# Side-chain replacements in a minibinder against a DUF5069 protein

The target is a DUF5069 domain-containing protein from Roseimicrobium sp. ORNL1, or possibly one domain of it: MNPPQRSPREKVGGLFYFGRMLDKIRVHQRGELPEEYHPNFGLAIGMDGRMCSYLGVAFAEVCTRVQQGGTDEEILAWCCEHSGFQLTEERVYIWNEFARKVGWNDLPGRFLRRVKAEDGLADRDDLVTAFEIIDFREGRAK

The starting design is a helical minibinder of 65 residues: NEKERRYAIYQAVKNRAYAVLFRIYDESGDDRFFDLLMRMMRAGNLDEALSALDEAIALIRELSQ

Backbone model:
């Protein structure tokens, strides 16, 4: 599989997921995001929505900013300036610990287990979190 | 424009309906609402989101009798 976006584990400004979100926005703006990713694109209760809520920005505002170009770091800096959010080491730690555990002992985990069963992966007890499942499904992990 | 408006409505339907369905599921433990939550989250366009909403409304009405 050739996913159009990087792993959610790749960091920008120390933050998991942010770079993956920007990749999805860029690919979507080119009309090239595969349809399987559309239901979660900008979903408020998905990782796009949670990333934006954490930074204090609206997903639509980030999409507009991405359309203007620039590096991942420039766009992250813009998000923080736009919302007045100070991205400290402690706040990065809090986001990263939350993000990497999404799917463990929580409601998203129930959704993920249903999807795993549908995909024939019910016996893969080692695939618990969204990050683990994404990287497995996108061919970055075995 | 019409495409942008449909997309905005689609996003609003998914996000608003999810909040209601999550609360009902959380309070009742009724897996039919979990199934509707899954269907709403997986909806890729306005028509699919509206279909999930229609079923959610029907189920709520059934359970209110």
């Amino acid at each position: 599989m050739n996913p159009p976006q990087r792993s959610p584990r790749e960091k920008v400004g120390g933050l998991f997921y942010f770079g993956r979100m920007l990749d999805k926005i860029r690919v979507h703006q080119r009309g090239e995001l595969p349809e399987e990713y559309h239901p979660n694109f900008g979903l408020a209760i998905g990782m796009d929505g949670r990333m934006c809520s954490y930074l204090g920005v609206a997903f639509a505002e980030v999409c507009t900013r991405v359309q203007q170009g620039g590096t991942d770091e420039e766009i992250l800096a813009w998000c923080c300036e736009h919302s007045g959010f100070q991205l400290t080491e402690e706040r990065v730690y809090i986001w990263n610990e939350f993000a990497r555990k999404v799917g463990w002992n929580d409601l998203p985990g129930r959704f993920l287990r249903r999807v795993k069963a549908e995909d024939g992966l019910a016996d893969r007890d080692d695939l618990v979190t969204a990050f683990e499942i994404i990287d497995f499904r996108e061919g970055r992990a075995k | 424009n019409e495409k942008e408006r449909r997309y905005a409505i689609y996003q609003a339907v998914k996000n608003r309906a999810y909040a209601v369905l999550f609360r009902i599921y959380d309070e009742s433990g009724d897996d039919r609402f979990f199934d509707l939550l899954m269907r709403m989250m997986r909806a890729g366009n306005l028509d699919e989101a509206l279909s999930a909403l229609d079923e959610a409304i029907a189920l709520i009405r059934e359970l209110s009798q």

The site has two parts. Target residues P39 to I45, mostly loop, offer backbone groups for hydrogen bonds beside the nonpolar L43 and I45. A mostly helical stretch from D106 to E118 presents the nonpolar L107, P108, F111 and V115 among the charged R110, R114 and E118. The binder meets them with its first two helices.

All structures and binding effects here are computed, not measured, and may be mistaken. Each round modifies the best design so far, called the reference, and is compared with it.

## D31N + A43L

What happens when D31N + A43L removes a charge from helix 2 and enlarges a binder loop residue? The modelled interface deteriorates, and the starting design remains the reference.

Binder D31 has a salt bridge to target R110, while A43 only grazes target P39. Neutral asparagine cannot keep that bridge, which may matter, but the variant cannot be placed reliably enough to tell.

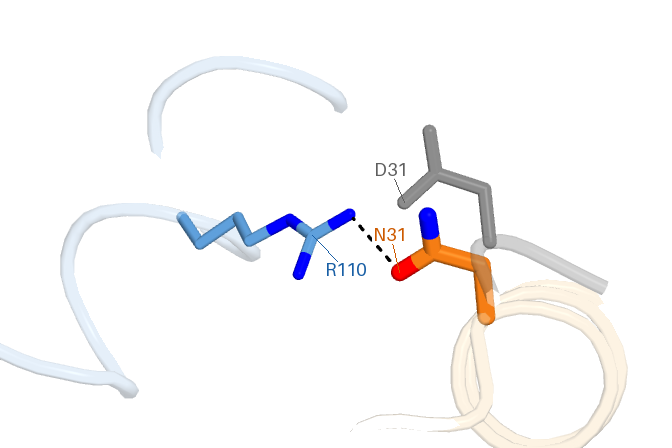
D31N beside target R110, with the old side chain in gray, the new one in orange and the target in blue. Dashes in these pictures mark polar contacts in a single prediction; the discussion ignores those that don't recur across predictions.

## Y18F + D26S

How does Y18F + D26S, both in helix 1, fare? The pair is predicted to stabilize the complex and is carried forward.

Binder D26 has no lasting contact, whereas S26 rests against target L107 and hydrogen-bonds to its backbone, while its own backbone bonds to R110. Without its hydroxyl, binder residue 18 keeps target I45 and trades F111 for L43. The binder shifts, bringing F22 onto target I45, P108 and F111 as Q11 and K14 lose their hydrogen bonds. Either replacement could drive the gain.

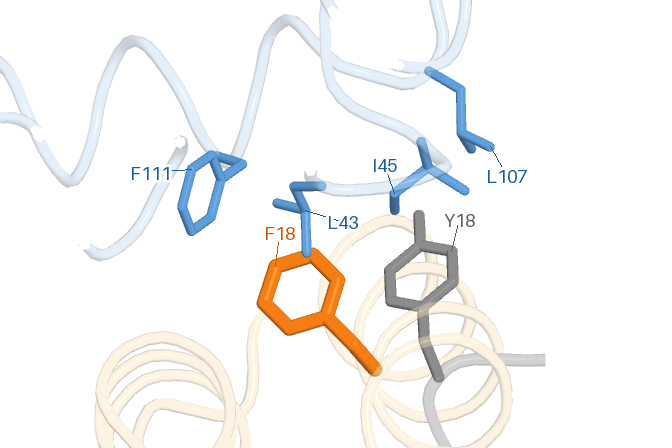
Y18F among target L43, I45, L107 and F111.

## Y25I + E27D

What follows from shortening two helix 1 side chains with Y25I + E27D? The modelled interface deteriorates, so neither is kept.

In the reference, binder Y25 lies against target R110, F111 and R114, and E27 merely brushes R110. Isoleucine may cover those flat groups less well than a ring, although the variant's position is too uncertain to confirm this.

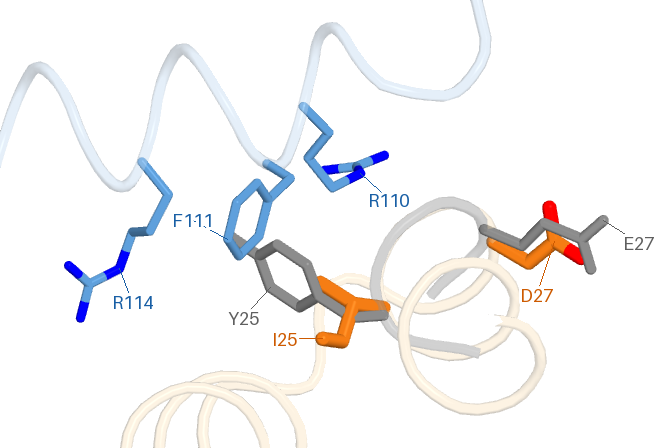
Y25I + E27D laid onto the earlier design's pose, with target R110, F111 and R114.

## F18H + M38I

F18H + M38I puts a polar ring in helix 1 and a branched side chain in helix 2: with what result? It is predicted to destabilize the complex, and the reference stands.

Binder H18 keeps target I45 but loses L43, while I38 adds R114 to the existing F111 contact. The binder moves, restoring K14's contacts but parting F22 from target P108, R23 from L107 and Y25 from R110. Histidine plausibly suits the nonpolar patch less well, though its effect is not isolated.

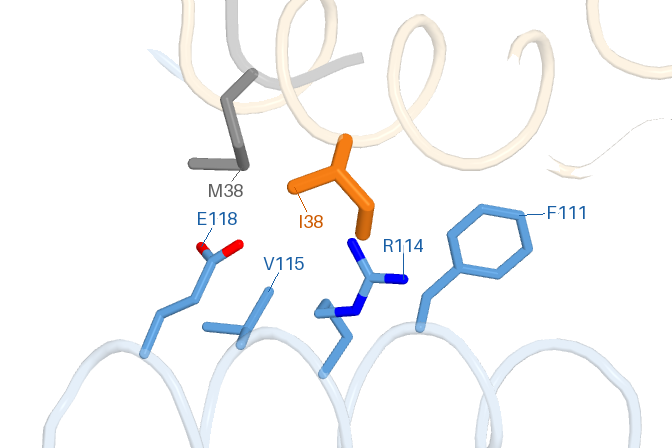
M38I with target F111, R114, V115 and E118.

## M41L + E55D

What does M41L + E55D, in helices 2 and 3, do? The modelled interface improves, giving a new reference.

Binder M41 touches target P39 and N40, whereas L41 keeps only P39. Elsewhere, binder K14 regains its hydrogen bond to the P39 backbone. Residue 55 makes no regular target contact in either form, so the less flexible leucine seems the likelier cause, but this is unproven.

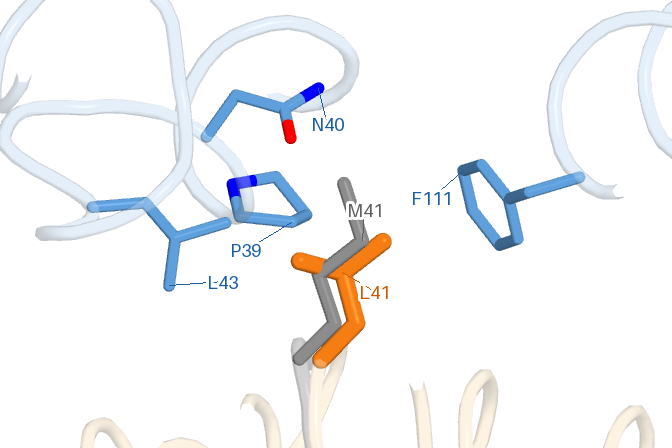
M41L near target P39, N40, L43 and F111.

## F22L

How does helix 1 respond when F22L exchanges a ring for a smaller aliphatic group? This replacement is predicted to stabilize the complex and joins the reference.

Leucine touches the same target residues as phenylalanine: I45, L107, P108 and F111. Around it, binder F18 reaches target F111, and the Y25 backbone gains a hydrogen bond to R110. Leucine may fill the space while letting its neighbours settle closer.

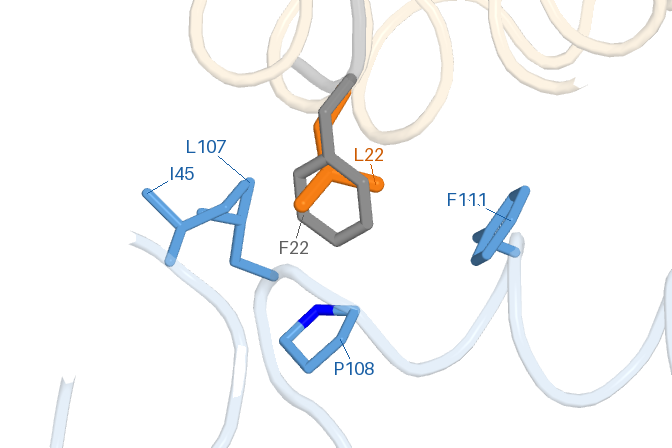
F22L amid target I45, L107, P108 and F111.

## Q11R + L37T

What comes of Q11R + L37T, which adds a charge to helix 1 and a small polar residue to helix 2? The modelled interface improves, and both replacements are kept.

Binder Q11 has no steady partner in the reference, but R11 hydrogen-bonds to the backbone of target F41 and G42. T37 retains leucine's contact with target F111, which binder L41 gains and F18 loses. Arginine's reach and hydrogen-bond donors offer a reasonable explanation, though T37 may contribute.

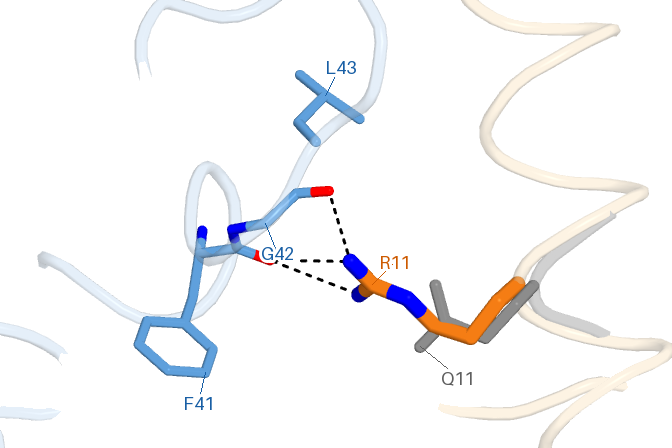
Q11R beside target F41, G42 and L43.

## N15K + L22A

What if N15K + L22A lengthens one helix 1 side chain and trims another? The modelled interface deteriorates sharply, and the pair is dropped.

Binder N15 sits against target A44 and hydrogen-bonds to its backbone, while L22 contacts I45, L107 and F111. No dependable arrangement emerges for the variant. Lysine may be too long for the first role, and alanine too small for the second.

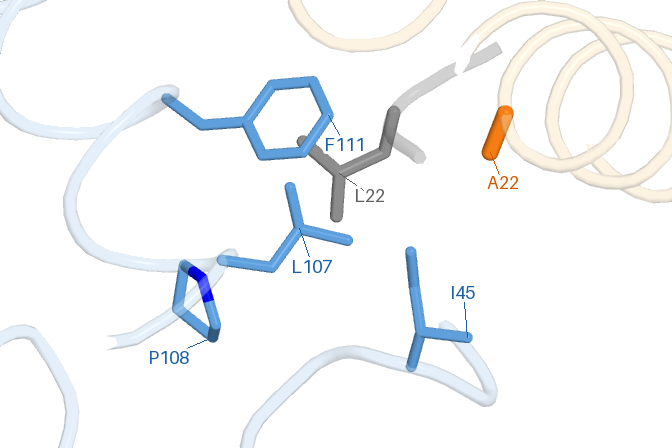
L22A with target I45, L107, P108 and F111.

## R23N + L41F

How does R23N + L41F do, with a charge gone from helix 1 and a ring added to helix 2? It is predicted to destabilize the complex and is not retained.

Binder residue 23 touches target L107 either way. At binder position 41, phenylalanine keeps target P39 and adds N40 and L43, but gives up F111. Touching more residues need not mean a better fit, although the lost charge could also matter.

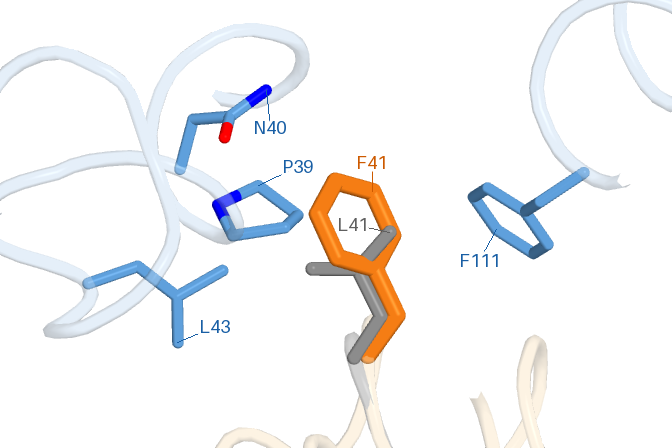
L41F against target P39, N40, L43 and F111.

## L22Y + L41Q

What happens when L22Y + L41Q brings polar groups to both contacting helices? A large deterioration of the modelled interface follows, leaving the reference unchanged.

Binder Y22 keeps target I45 and F111 but loses L107, and S26 loses its bond to the L107 backbone. Binder Q41 stays on target P39 and exchanges F111 packing for a hydrogen bond to N40. That bond apparently cannot offset the disturbed nonpolar contacts.

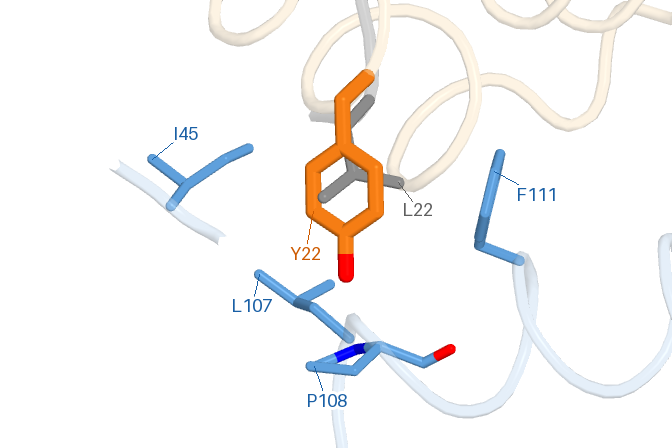
L22Y among target I45, L107, P108 and F111.

## K14F + N15D

What is the effect of K14F + N15D, at adjacent helix 1 positions? It is predicted to destabilize the complex severely and is discarded.

Binder K14 hydrogen-bonds to the backbone of target P39 and leans on L43, while N15 bonds to the A44 backbone. Neither new side chain can donate a hydrogen bond to a backbone carbonyl. That is a plausible cause, but the variant has no trustworthy pose to check it against.

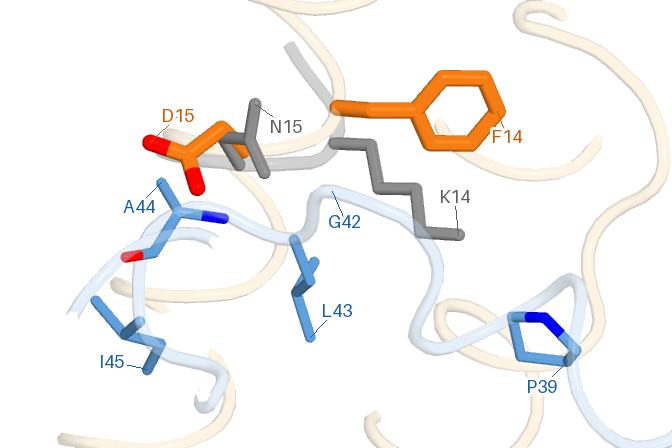
K14F + N15D laid onto the earlier design's pose, with target P39, G42, L43, A44 and I45.

## D31E

Does D31E, which lengthens a helix 2 acid by one carbon, make a difference? The modelled interface deteriorates greatly, so aspartate stays.

Binder D31 pairs with target R114 in the reference, whereas E31 pairs with R110. Binder A19 loses target I45, R23 loses L107 and Y25 comes off R110, despite gains such as Y7 reaching target H28. With charge unchanged, the acid's reach seems to decide which arginine it engages and how helix 1 sits.

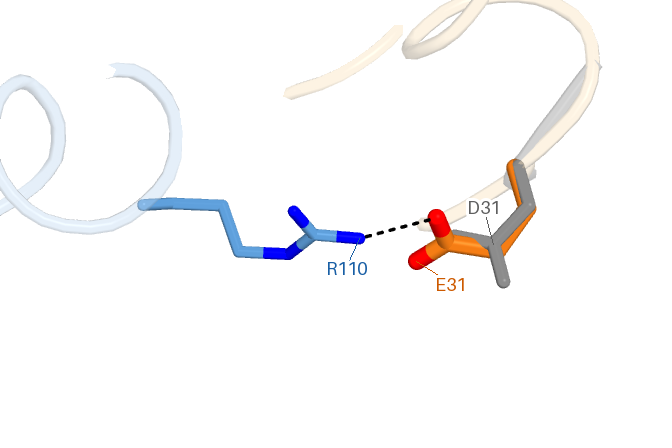
D31E with target R110, the old binder laid onto the new pose.

## R11I + F18M

Where does R11I + F18M, placing two aliphatic side chains in helix 1, lead? The pair is predicted to destabilize the complex and is set aside.

Binder I11 cannot reproduce arginine's bonds to the backbone of target F41 and G42, and finds no lasting partner. M18 touches target L43 and I45 as phenylalanine does, though binder A19 loses I45 and L41 loses F111. Missing hydrogen bonds and looser packing may both contribute.

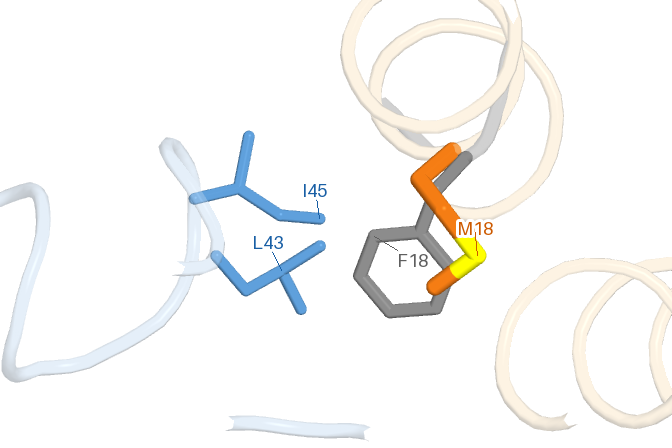
F18M beside target L43 and I45.

## K14E + F34M

What results when K14E + F34M reverses a helix 1 charge and removes a helix 2 ring? The modelled interface deteriorates markedly, and the reference holds.

Binder F34 spans target F111, R114, V115 and E118, a surface that methionine may cover poorly. Glutamate cannot donate lysine's hydrogen bond to the target P39 backbone. Both explanations are tentative because the variant's placement is unresolved.

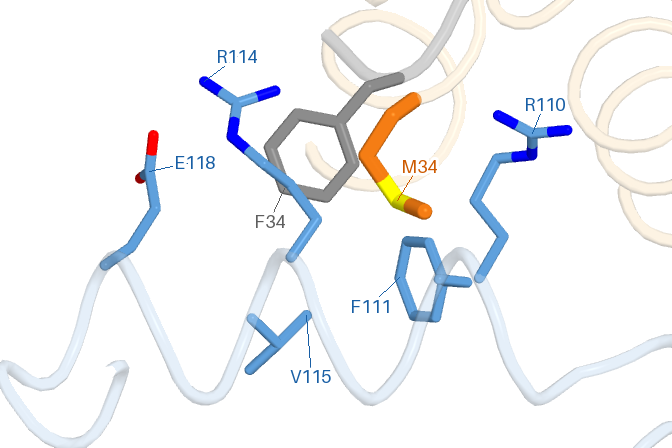
F34M laid onto the earlier design's pose, with target R110, F111, R114, V115 and E118.

## L22F + L41F

How do two interface leucines compare with the rings of L22F + L41F? The rings are predicted to destabilize the complex strongly, so the leucines remain.

Binder F22 keeps target I45 and L107 but loses F111, while binder F41 adds N40 and L43. Despite some gains elsewhere, binder R11 loses its bond to target G42, R23 leaves L107 and Y25 leaves F111. Extra bulk may disturb the surrounding fit, consistent with the result for F22L alone.

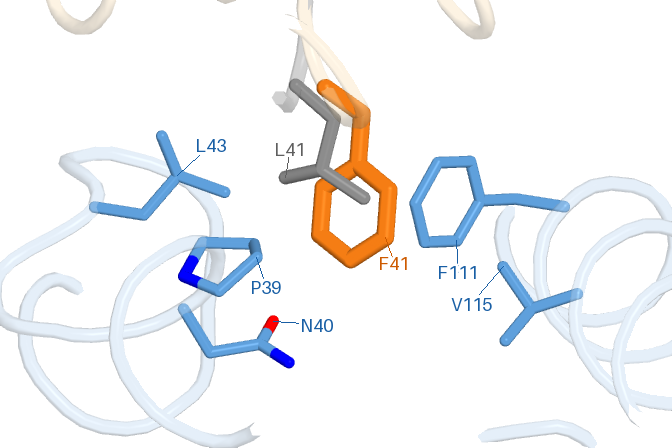
L41F with target P39, N40, L43, F111 and V115.

## R23H + T37M

What changes with R23H + T37M, in helices 1 and 2? The modelled interface is about as good as before, and the reference is retained.

Binder residue 23 still touches target L107, and residue 37 still touches F111. Gains such as binder F18 meeting target F111 accompany losses such as A19 leaving I45. Both positions appear tolerant, unless opposing effects cancel.

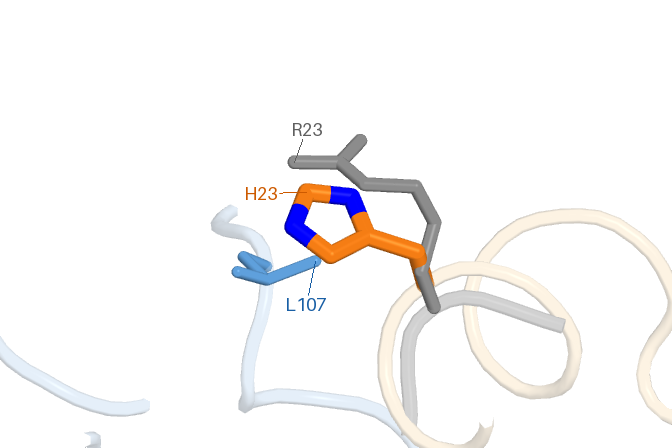
R23H next to target L107.

## K14A

What does K14A, cutting a helix 1 lysine back to a methyl group, do? It is predicted to destabilize the complex substantially and is not adopted.

Alanine loses both the hydrogen bond to the target P39 backbone and the contact with L43. The binder shifts, separating R11 from target G42, and L22 and R23 from L107. This lone replacement suggests that lysine helps position the whole helix.

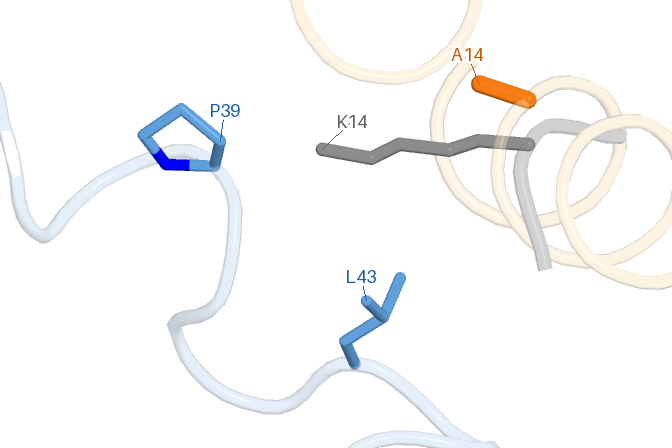
K14A with target P39 and L43.

## Y25N + D31E

How does the longer helix 2 acid behave beside a smaller helix 1 residue in Y25N + D31E? The modelled interface deteriorates steeply, and neither replacement is kept.

Binder Y25 lies across target R110, F111 and R114, whereas N25 only skims L107, R110 and F111. E31 again switches from target R114 to R110. Binder D35 picks up R114, but S26 loses its bond to L107. Since D31E alone is very costly, asparagine's share is unclear.

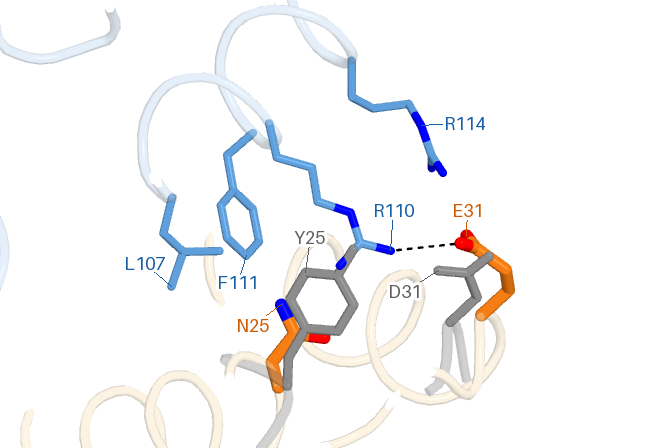
Y25N + D31E with target L107, R110, F111 and R114, the old binder laid onto the new pose.

## E27R + M38K

What happens when E27R + M38K adds positive charge to helices 1 and 2? The modelled interface improves, and the variant becomes the reference.

Binder M38 touches target F111 and V115. K38 gives up V115 but keeps F111 and forms a salt bridge with E118, a role suited to its hydrocarbon stem and charged tip. Binder residue 27 goes from no regular contact to grazing target R110. The bridge is the likelier explanation, although the replacements are not tested separately.

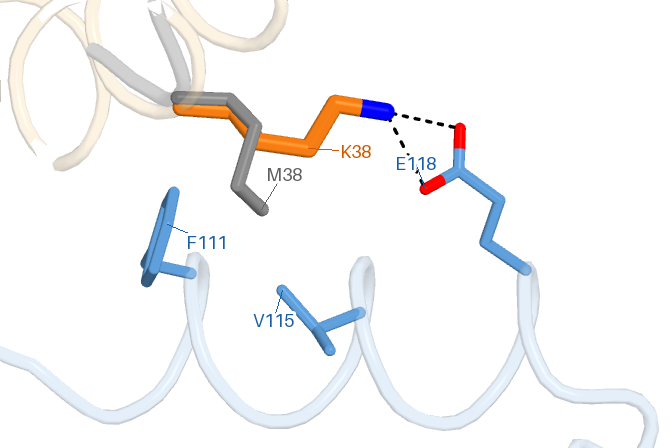
M38K beside target F111, V115 and E118.

## Q11R + Y18F + F22L + D26S + E27R + L37T + M38K + M41L + E55D

The best design overall carries these replacements: NEKERRYAIYRAVKNRAFAVLLRIYSRSGDDRFFDLTKRMLRAGNLDEALSALDDAIALIRELSQ

Its modelled interface improves greatly on that of the starting design and is predicted with confidence.

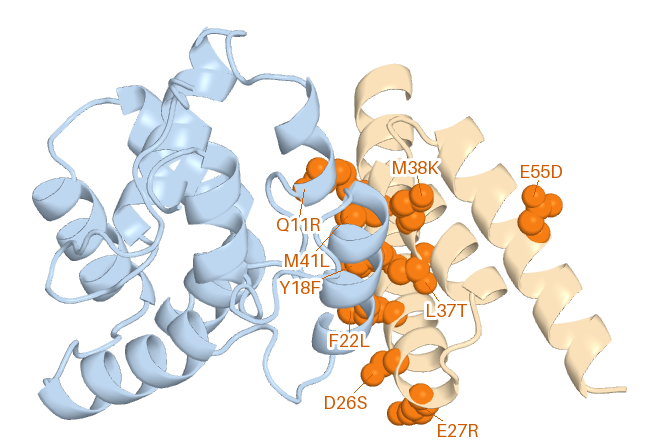
The whole final complex, with the target in pale blue, the binder in pale orange and side chains that differ from the start as orange spheres.

## What this target wants from a binder

Along target P39 to A44, the predictions favor side chains that donate hydrogen bonds to the backbone. Binder R11 reaches target F41 and G42, K14 reaches P39, and N15 reaches A44. The evidence is clearest for K14, the only one of these replaced alone.

Across the nonpolar centre, they favor hydrophobic side chains of fitting size: binder F18 on target L43 and I45, L22 on L107, P108 and F111, and L41 on P39 and F111. The rings of binder Y25 and F34 cover the target helix around F111 and R114, while the small, polar S26 bonds to the L107 backbone. Binder positions 23 and 37 seem more permissive.

At the charged edge, the favored pairings are binder D31 with target R114 and binder K38 with target E118.

The predictions argue most directly against alanine at binder position 14, phenylalanine at 22 and glutamate at 31. Paired replacements also caution against losing the donors at 11 and 15, replacing the favored rings at 18, 25 and 34, using alanine or tyrosine at 22, and placing an aromatic or polar side chain at 41.